Shaping a nanobody against a Francisella sensor histidine kinase

The target, from a Francisella tularensis sensor histidine kinase: LQKSMLSSVSHDLKTPLASILGALSSIKSYKDSFNPEQQVEILDLALTESKRLDSYIDNIIQMIKVDSGKLSLNIQNVNSNFFLT

The starting nanobody: QVQLQESGGGLVQAGGSLRLSCAASAANFIIVVMGWYRQAPGKERAAAAAAFASGLTIAADSVKGRFTISRDNAKNTVYLQMNSLKPEDTAVYYCAAIAASDDDFEYWGQGTQVTVSS

Predicted complex (target, then binder):
Amino acid sequence: LQKSMLSSVSHDLKTPLASILGALSSIKSYKDSFNPEQQVEILDLALTESKRLDSYIDNIIQMIKVDSGKLSLNIQNVNSNFFLT
Amino acid sequence: QVQLQESGGGLVQAGGSLRLSCAASAANFIIVVMGWYRQAPGKERAAAAAAFASGLTIAADSVKGRFTISRDNAKNTVYLQMNSLKPEDTAVYYCAAIAASDDDFEYWGQGTQVTVSS
Repeated sequence: LQKSMLSSVSHDLKTPLASILGALSSIKSYKDSFNPEQQVEILDLALTESKRLDSYIDNIIQMIKVDSGKLSLNIQNVNSNFFLT
Repeated sequence: QVQLQESGGGLVQAGGSLRLSCAASAANFIIVVMGWYRQAPGKERAAAAAAFASGLTIAADSVKGRFTISRDNAKNTVYLQMNSLKPEDTAVYYCAAIAASDDDFEYWGQGTQVTVSS
């Protein structure tokens, strides 16, 4: 993986993580100030973003498998062209 | 990196109103929560109000009904409308944000003084 791809992946993973942290930090800071509907809403936010993070991780793993196959093929193609020329 | 700039503090008589603003400079970062904490003299910093990018807002019980938080996601700016101010509201008000960045998740402004005279 290129450094720029890892930086982009890191940024995309950190966004749902920030949402989870924001929800949890707010529960800690506001404690009993949430009414029941707000409490459900903020917990749902944390849960939804956790599932989104899990999906991002799955997608990234699949992209690494595809890129590893492409990288192996590109290395073979580059080596063949290099030696033929 | 996220930088926060507060404005709108000052001196006001009890029963009066103030509006605080906090603008975030954050290229390509999503700011998931923006809000206000306050620290009165000799006291610990305490949460006042927060607004999520989702539209969820929350206010501490001590300010519910008097303080209203609003947020402009396009401008990365949060506003705190403070009505029916009391001397007990005298504090330094700090803008705070949670955002995804390379360095950290939690960001703080420099604070703006609000003084409510009786």

The site spans a helical stretch of the target from His11 to Ser33, a loop at Phe34 and Asn35, and another helical stretch from Gln38 to Leu45. All three CDRs and part of the nanobody framework lay against it. Numbering is sequential along each chain, not an antibody scheme. Nothing was measured: all structures and effects on binding are model predictions.

The first candidate was Val33Phe, in CDR1, where valine rested on the target's Gly22. It was predicted to bind worse. The ring kept that contact and reached the target's Ser26, so bulk beside this polar residue apparently offered no benefit.

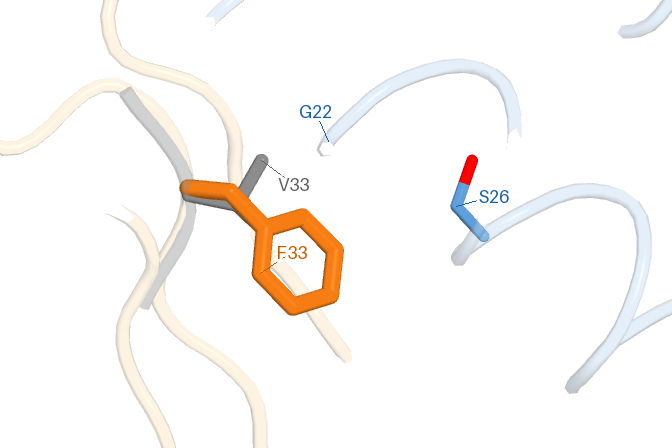
Val33Phe beside the target's Gly22 and Ser26, with the old side chain gray, the new one orange and target residues blue. Each close-up shows one of several predicted models, with close polar atoms joined by dashes; the description keeps to bonds found in a majority of the models.

Phe29Gln in CDR1 came with Ser101Glu in CDR3. Phe29 had no stable partner, while the Ser101 backbone hydrogen-bonded to the target's Lys14. The pair came out behind in the prediction. The complex could not be modelled with confidence, leaving the cause open.

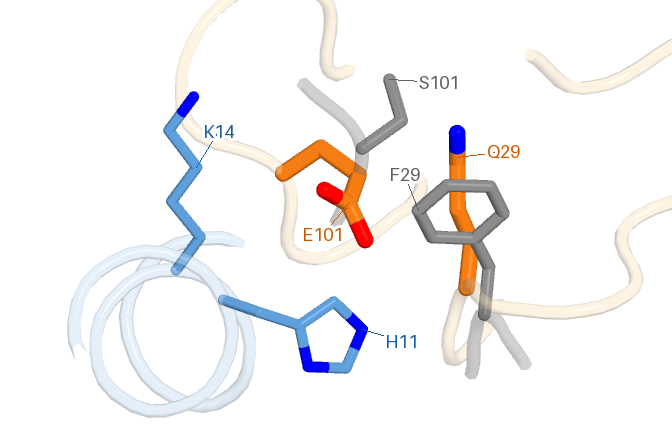
Ser101Glu and Phe29Gln, laid onto the earlier pose, with the target's His11 and Lys14.

Leu56Ile changed a CDR2 residue lying against the target's Glu41 and Ile42. It was predicted to be neutral and was not kept. Isoleucine touched the same residues, as suits a side chain of equal size and similar greasiness.

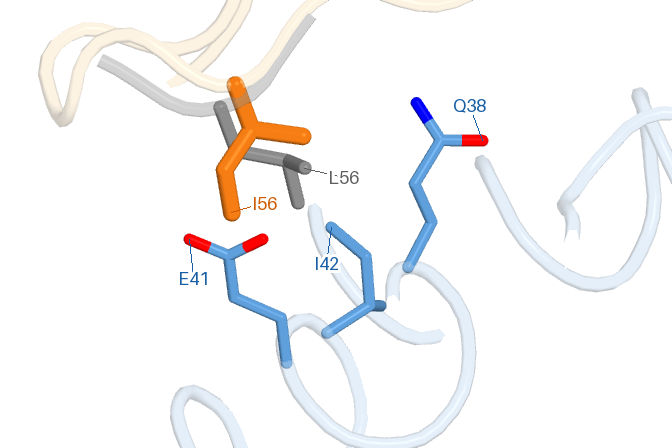
Leu56Ile with the target's Gln38, Glu41 and Ile42.

Next came Val33Gln, at the contact with the target's Gly22, and Glu106Trp, at a CDR3 position with no lasting contact. This candidate was superior by the score and became the current lead. Gln33 stayed on Gly22 and hydrogen-bonded to the target's Ser26, while Trp106 lay against the target's Ser25 and hydrogen-bonded to it. The pose shifted, moving framework contacts from the target's Ser29 toward Tyr30 and Ser33. Pairing with serine hydroxyls plausibly helped, though neither substitution can be credited alone.

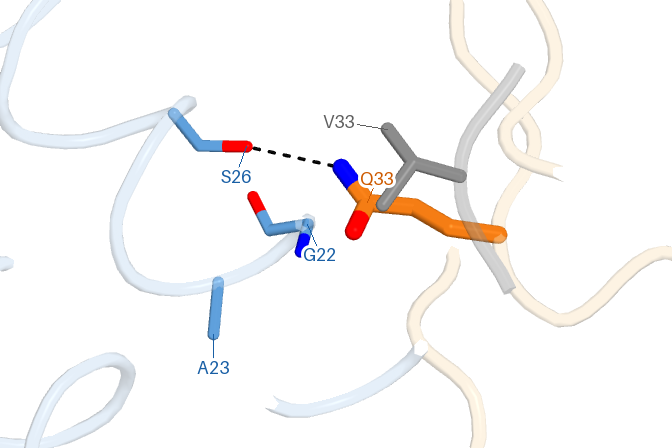
Val33Gln with the target's Gly22, Ala23 and Ser26.

Ile98Leu and Phe105Ile altered two CDR3 residues, the first touching the target's Gly22 and the second its Leu21 and Ser25. The candidate was predicted to bind far worse. No reliable pose emerged, so the contacts cannot explain why such conservative changes cost so much.

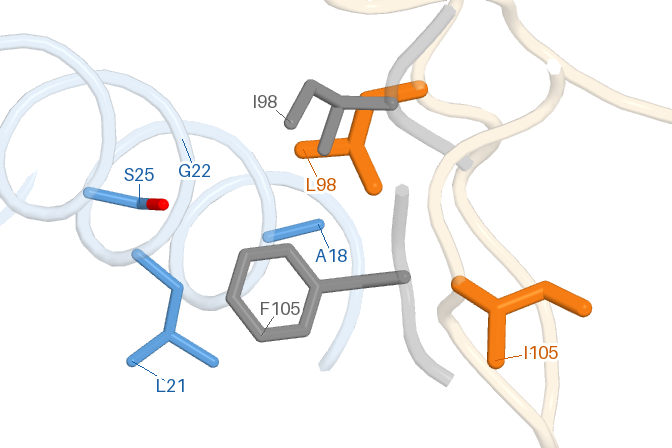
Ile98Leu and Phe105Ile with the target's Ala18, Leu21, Gly22 and Ser25.

Phe105Asn replaced the same ring on the target's Leu21 and Ser25. It was predicted to be deleterious. Asparagine made no lasting contact, probably being too short to reach in this setting, and a new contact between the binder's Asp61 and the target's Asn35 did not compensate.

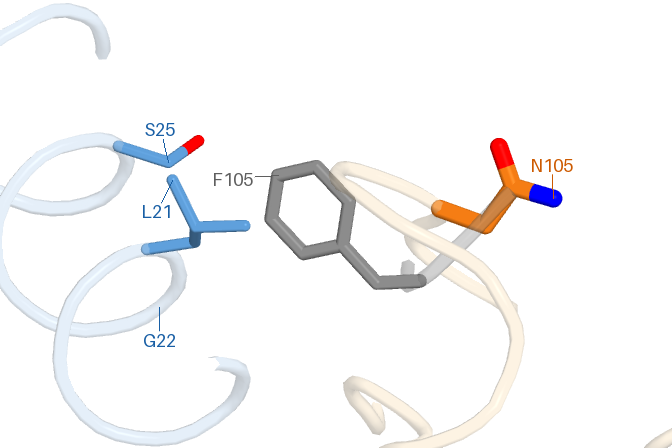
Phe105Asn with the target's Leu21, Gly22 and Ser25.

Ile58Lys in CDR2 was paired with Asp102Trp in CDR3. Ile58 nestled against the target's Phe34, Gln38 and Ile42, and Asp102 formed a salt bridge with its Lys14. The result was far inferior by the score. Lys58 gained a salt bridge to the target's Glu41 but left Ile42, while Trp102 lay against Lys14 and Leu17 of the target. The cost may have come from placing a charge in a largely hydrophobic patch, losing the original salt bridge, or both.

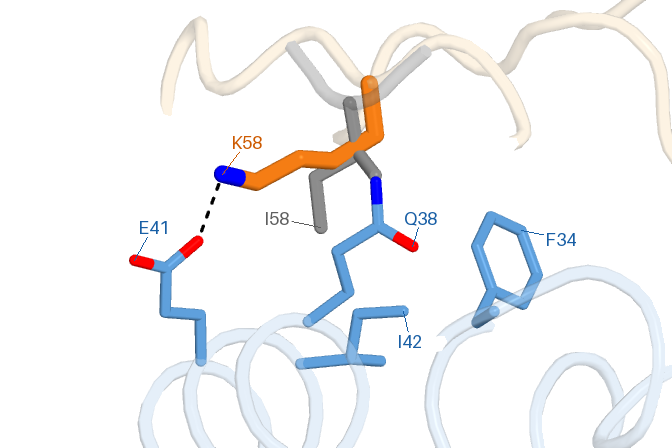
Ile58Lys with the target's Phe34, Gln38, Glu41 and Ile42.

Phe105Ile and Trp106Asp replaced neighbouring CDR3 aromatics, both touching the target's Ser25, with Phe105 also on its Leu21. This candidate came out far behind in the prediction. Its pose was uncertain, but removing both rings may have left too little surface against the helix.

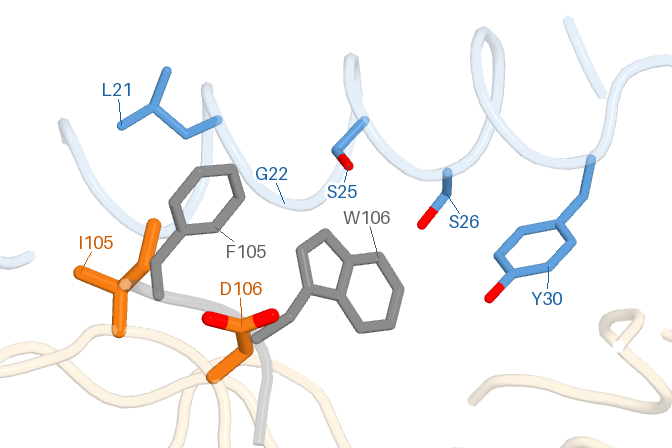
Trp106Asp and Phe105Ile with the target's Leu21, Gly22, Ser25, Ser26 and Tyr30.

Val32Tyr changed a CDR1 residue that sat on the target's Ala18 and Ser19. The model predicted worse binding. Tyrosine found no stable partner, and the binder's Gln33 lost its hydrogen bond to the target's Ser26. The ring was probably too large to lie so near the helix.

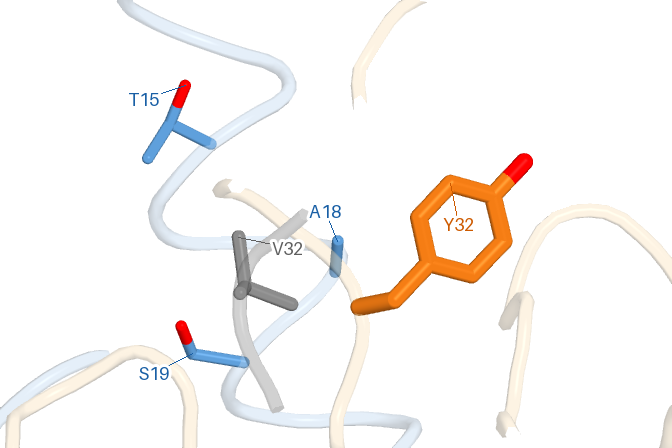
Val32Tyr with the target's Thr15, Ala18 and Ser19.

Phe52Glu replaced a CDR2 ring that spanned the target's Ser26, Ile42 and Leu45. It was inferior by the score. Glutamate hydrogen-bonded to Ser26 and still touched the other two, but the pose shifted and the framework's contacts rearranged. A carboxylate is likely a poor substitute for a broad ring beside these hydrophobic residues.

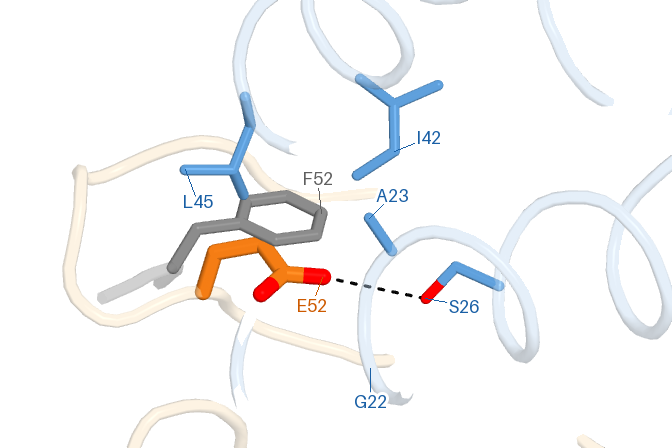
Phe52Glu with the target's Gly22, Ala23, Ser26, Ile42 and Leu45.

Phe52Ile and Phe105Tyr changed that ring together with the one on the target's Leu21 and Ser25. Predicted binding was far worse. Ile52 no longer reached the target's Leu45, and Tyr105 moved from Ser25 toward the target's Leu17 and Ala18. The binder's Arg45, Ala47 and Trp106 lost hydrogen bonds too. Either substitution could have unsettled the fit.

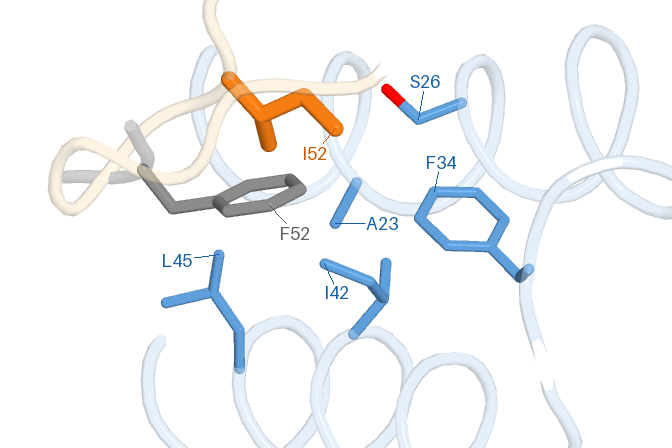
Phe52Ile with the target's Ala23, Ser26, Phe34, Ile42 and Leu45.

Phe52Ser put a small polar residue in place of the ring on the target's Ser26, Ile42 and Leu45. It was predicted to be strongly deleterious. The model could not place the nanobody confidently. With the other variants here, this suggests that the ring's size and hydrophobicity both mattered.

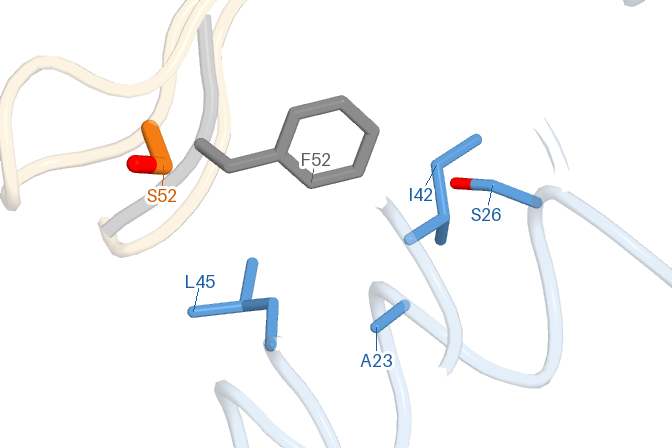
Phe52Ser, laid onto the earlier pose, with the target's Ala23, Ser26, Ile42 and Leu45.

Leu56Ile returned alongside Ala99Val in CDR3. Leu56 now touched the target's Glu41 and Leu45, while Ala99 only grazed its Ala18. The pair fell far behind in the prediction and gave no dependable pose. The earlier neutral prediction for Leu56Ile casts suspicion on valine's added bulk, but it came from a different pose.

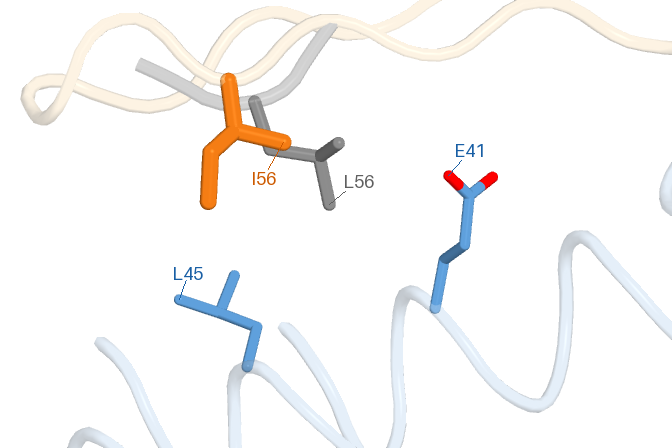
Leu56Ile, laid onto the earlier pose, with the target's Glu41 and Leu45.

Val32Gly was combined with Phe105Asn, removing the valine on the target's Ala18 and Ser19 and the ring on its Leu21 and Ser25. The candidate was predicted to bind better and became the current lead. Gly32 only brushed the helix, but the binder's Ile30 gained contacts with the target's Lys14, Thr15 and Ala18, and Asn105 touched its Leu21. Since Phe105Asn alone had come out behind, glycine made the difference in this pairing, perhaps by letting the loops settle closer. Val32Gly was not tried alone.

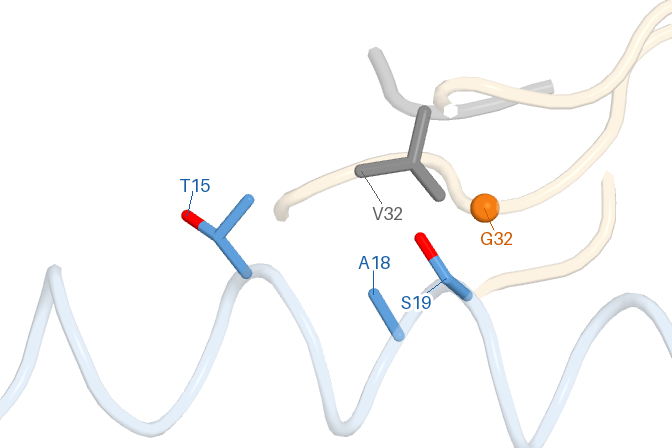
Val32Gly with the target's Thr15, Ala18 and Ser19.

Ala53Leu enlarged a CDR2 residue that just skimmed the target's Ser19. It was predicted to be beneficial, and this candidate took over as the current lead. Leucine made only glancing contact with the target's Thr15 and Ser19, so the contacts do not explain the gain.

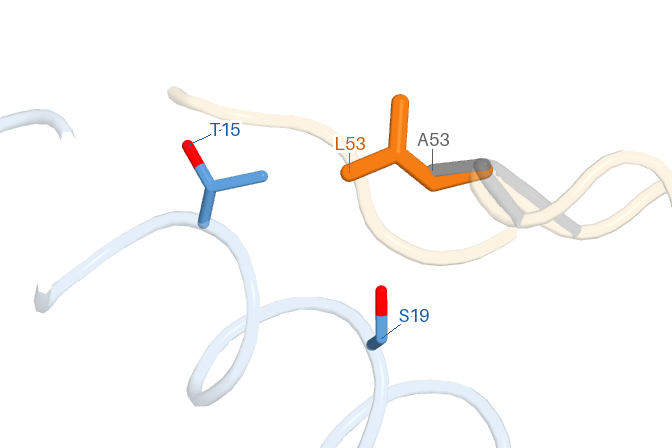
Ala53Leu with the target's Thr15 and Ser19.

Gly32Leu came with Ala59Ser in CDR2. Gly32 lay lightly against the target's Ala18, Ser19 and Gly22, and the Ala59 backbone hydrogen-bonded to its Gln38. By the score, the pair was far inferior. No trustworthy pose resulted. Crowding at position 32 would fit the tyrosine result, though Ser59 may have contributed.

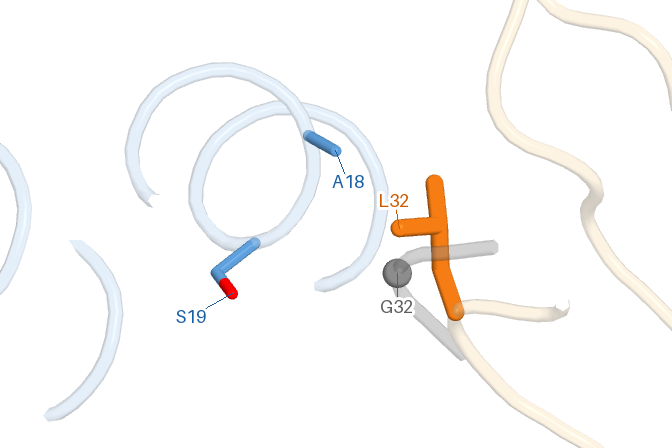
Gly32Leu with the target's Ala18 and Ser19.

Gly32Ser and Asn105Ser changed that same glycine and the asparagine on the target's Leu21. This candidate came out behind in the prediction. Ser32 hydrogen-bonded to the backbone of the target's Ala18, but Ser105 had no lasting contact, and the binder's Gln33 and Phe52 both left the target's Gly22. Even serine may have held the nanobody off the helix, or the lost Leu21 contact may have been responsible.

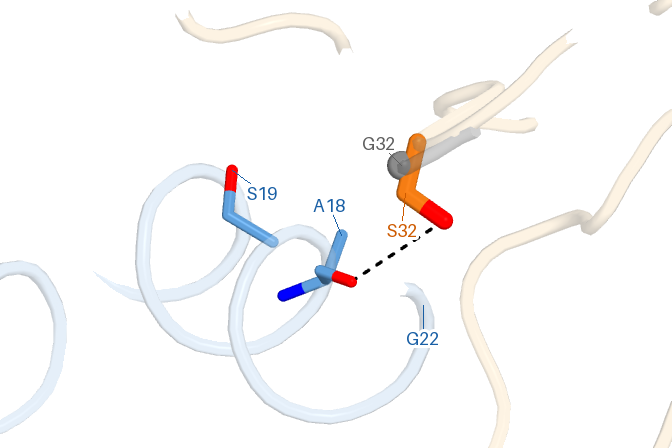
Gly32Ser with the target's Ala18, Ser19 and Gly22.

The best design overall carried Val32Gly, Val33Gln, Ala53Leu, Phe105Asn and Glu106Trp. It was predicted to bind far better than the start, with a confidently modelled interface.

Its sequence: QVQLQESGGGLVQAGGSLRLSCAASAANFIIGQMGWYRQAPGKERAAAAAAFLSGLTIAADSVKGRFTISRDNAKNTVYLQMNSLKPEDTAVYYCAAIAASDDDNWYWGQGTQVTVSS

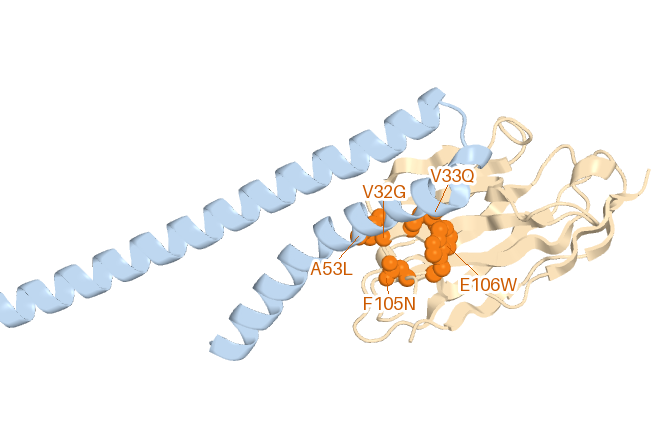
The final complex, with the target pale blue, the binder pale orange and side chains that differ from the start as orange spheres.

Against this target, the predictions favor a close fit to the small residues of the helix and hydrophobic cover around Ile42 and Leu45. On the binder, Phe52 supplies that cover, flanked by Leu56 on the target's Leu45 and Ile58 on its Phe34 and Ile42. Ile30 and Ile98 lay aliphatic side chains along the helix. Gln33 offers an amide to the target's Ser26, and Trp106 ends up spread over its Ser25, Ser26, Ser29 and Tyr30, hydrogen-bonded to Ser29. Framework residues complete the interface around the target's Tyr30 and the nearby loop.

The predictions also favor glycine at binder position 32 together with asparagine at 105, whereas with Val32 the ring at 105 was preferred. Leucine is favored over alanine at 53, for unclear reasons. They argue against bulk at 32, phenylalanine at 33 and replacing Phe52. A new hydrogen bond or salt bridge was not enough in itself, as several candidates gained one while giving up packing and came out behind in the prediction.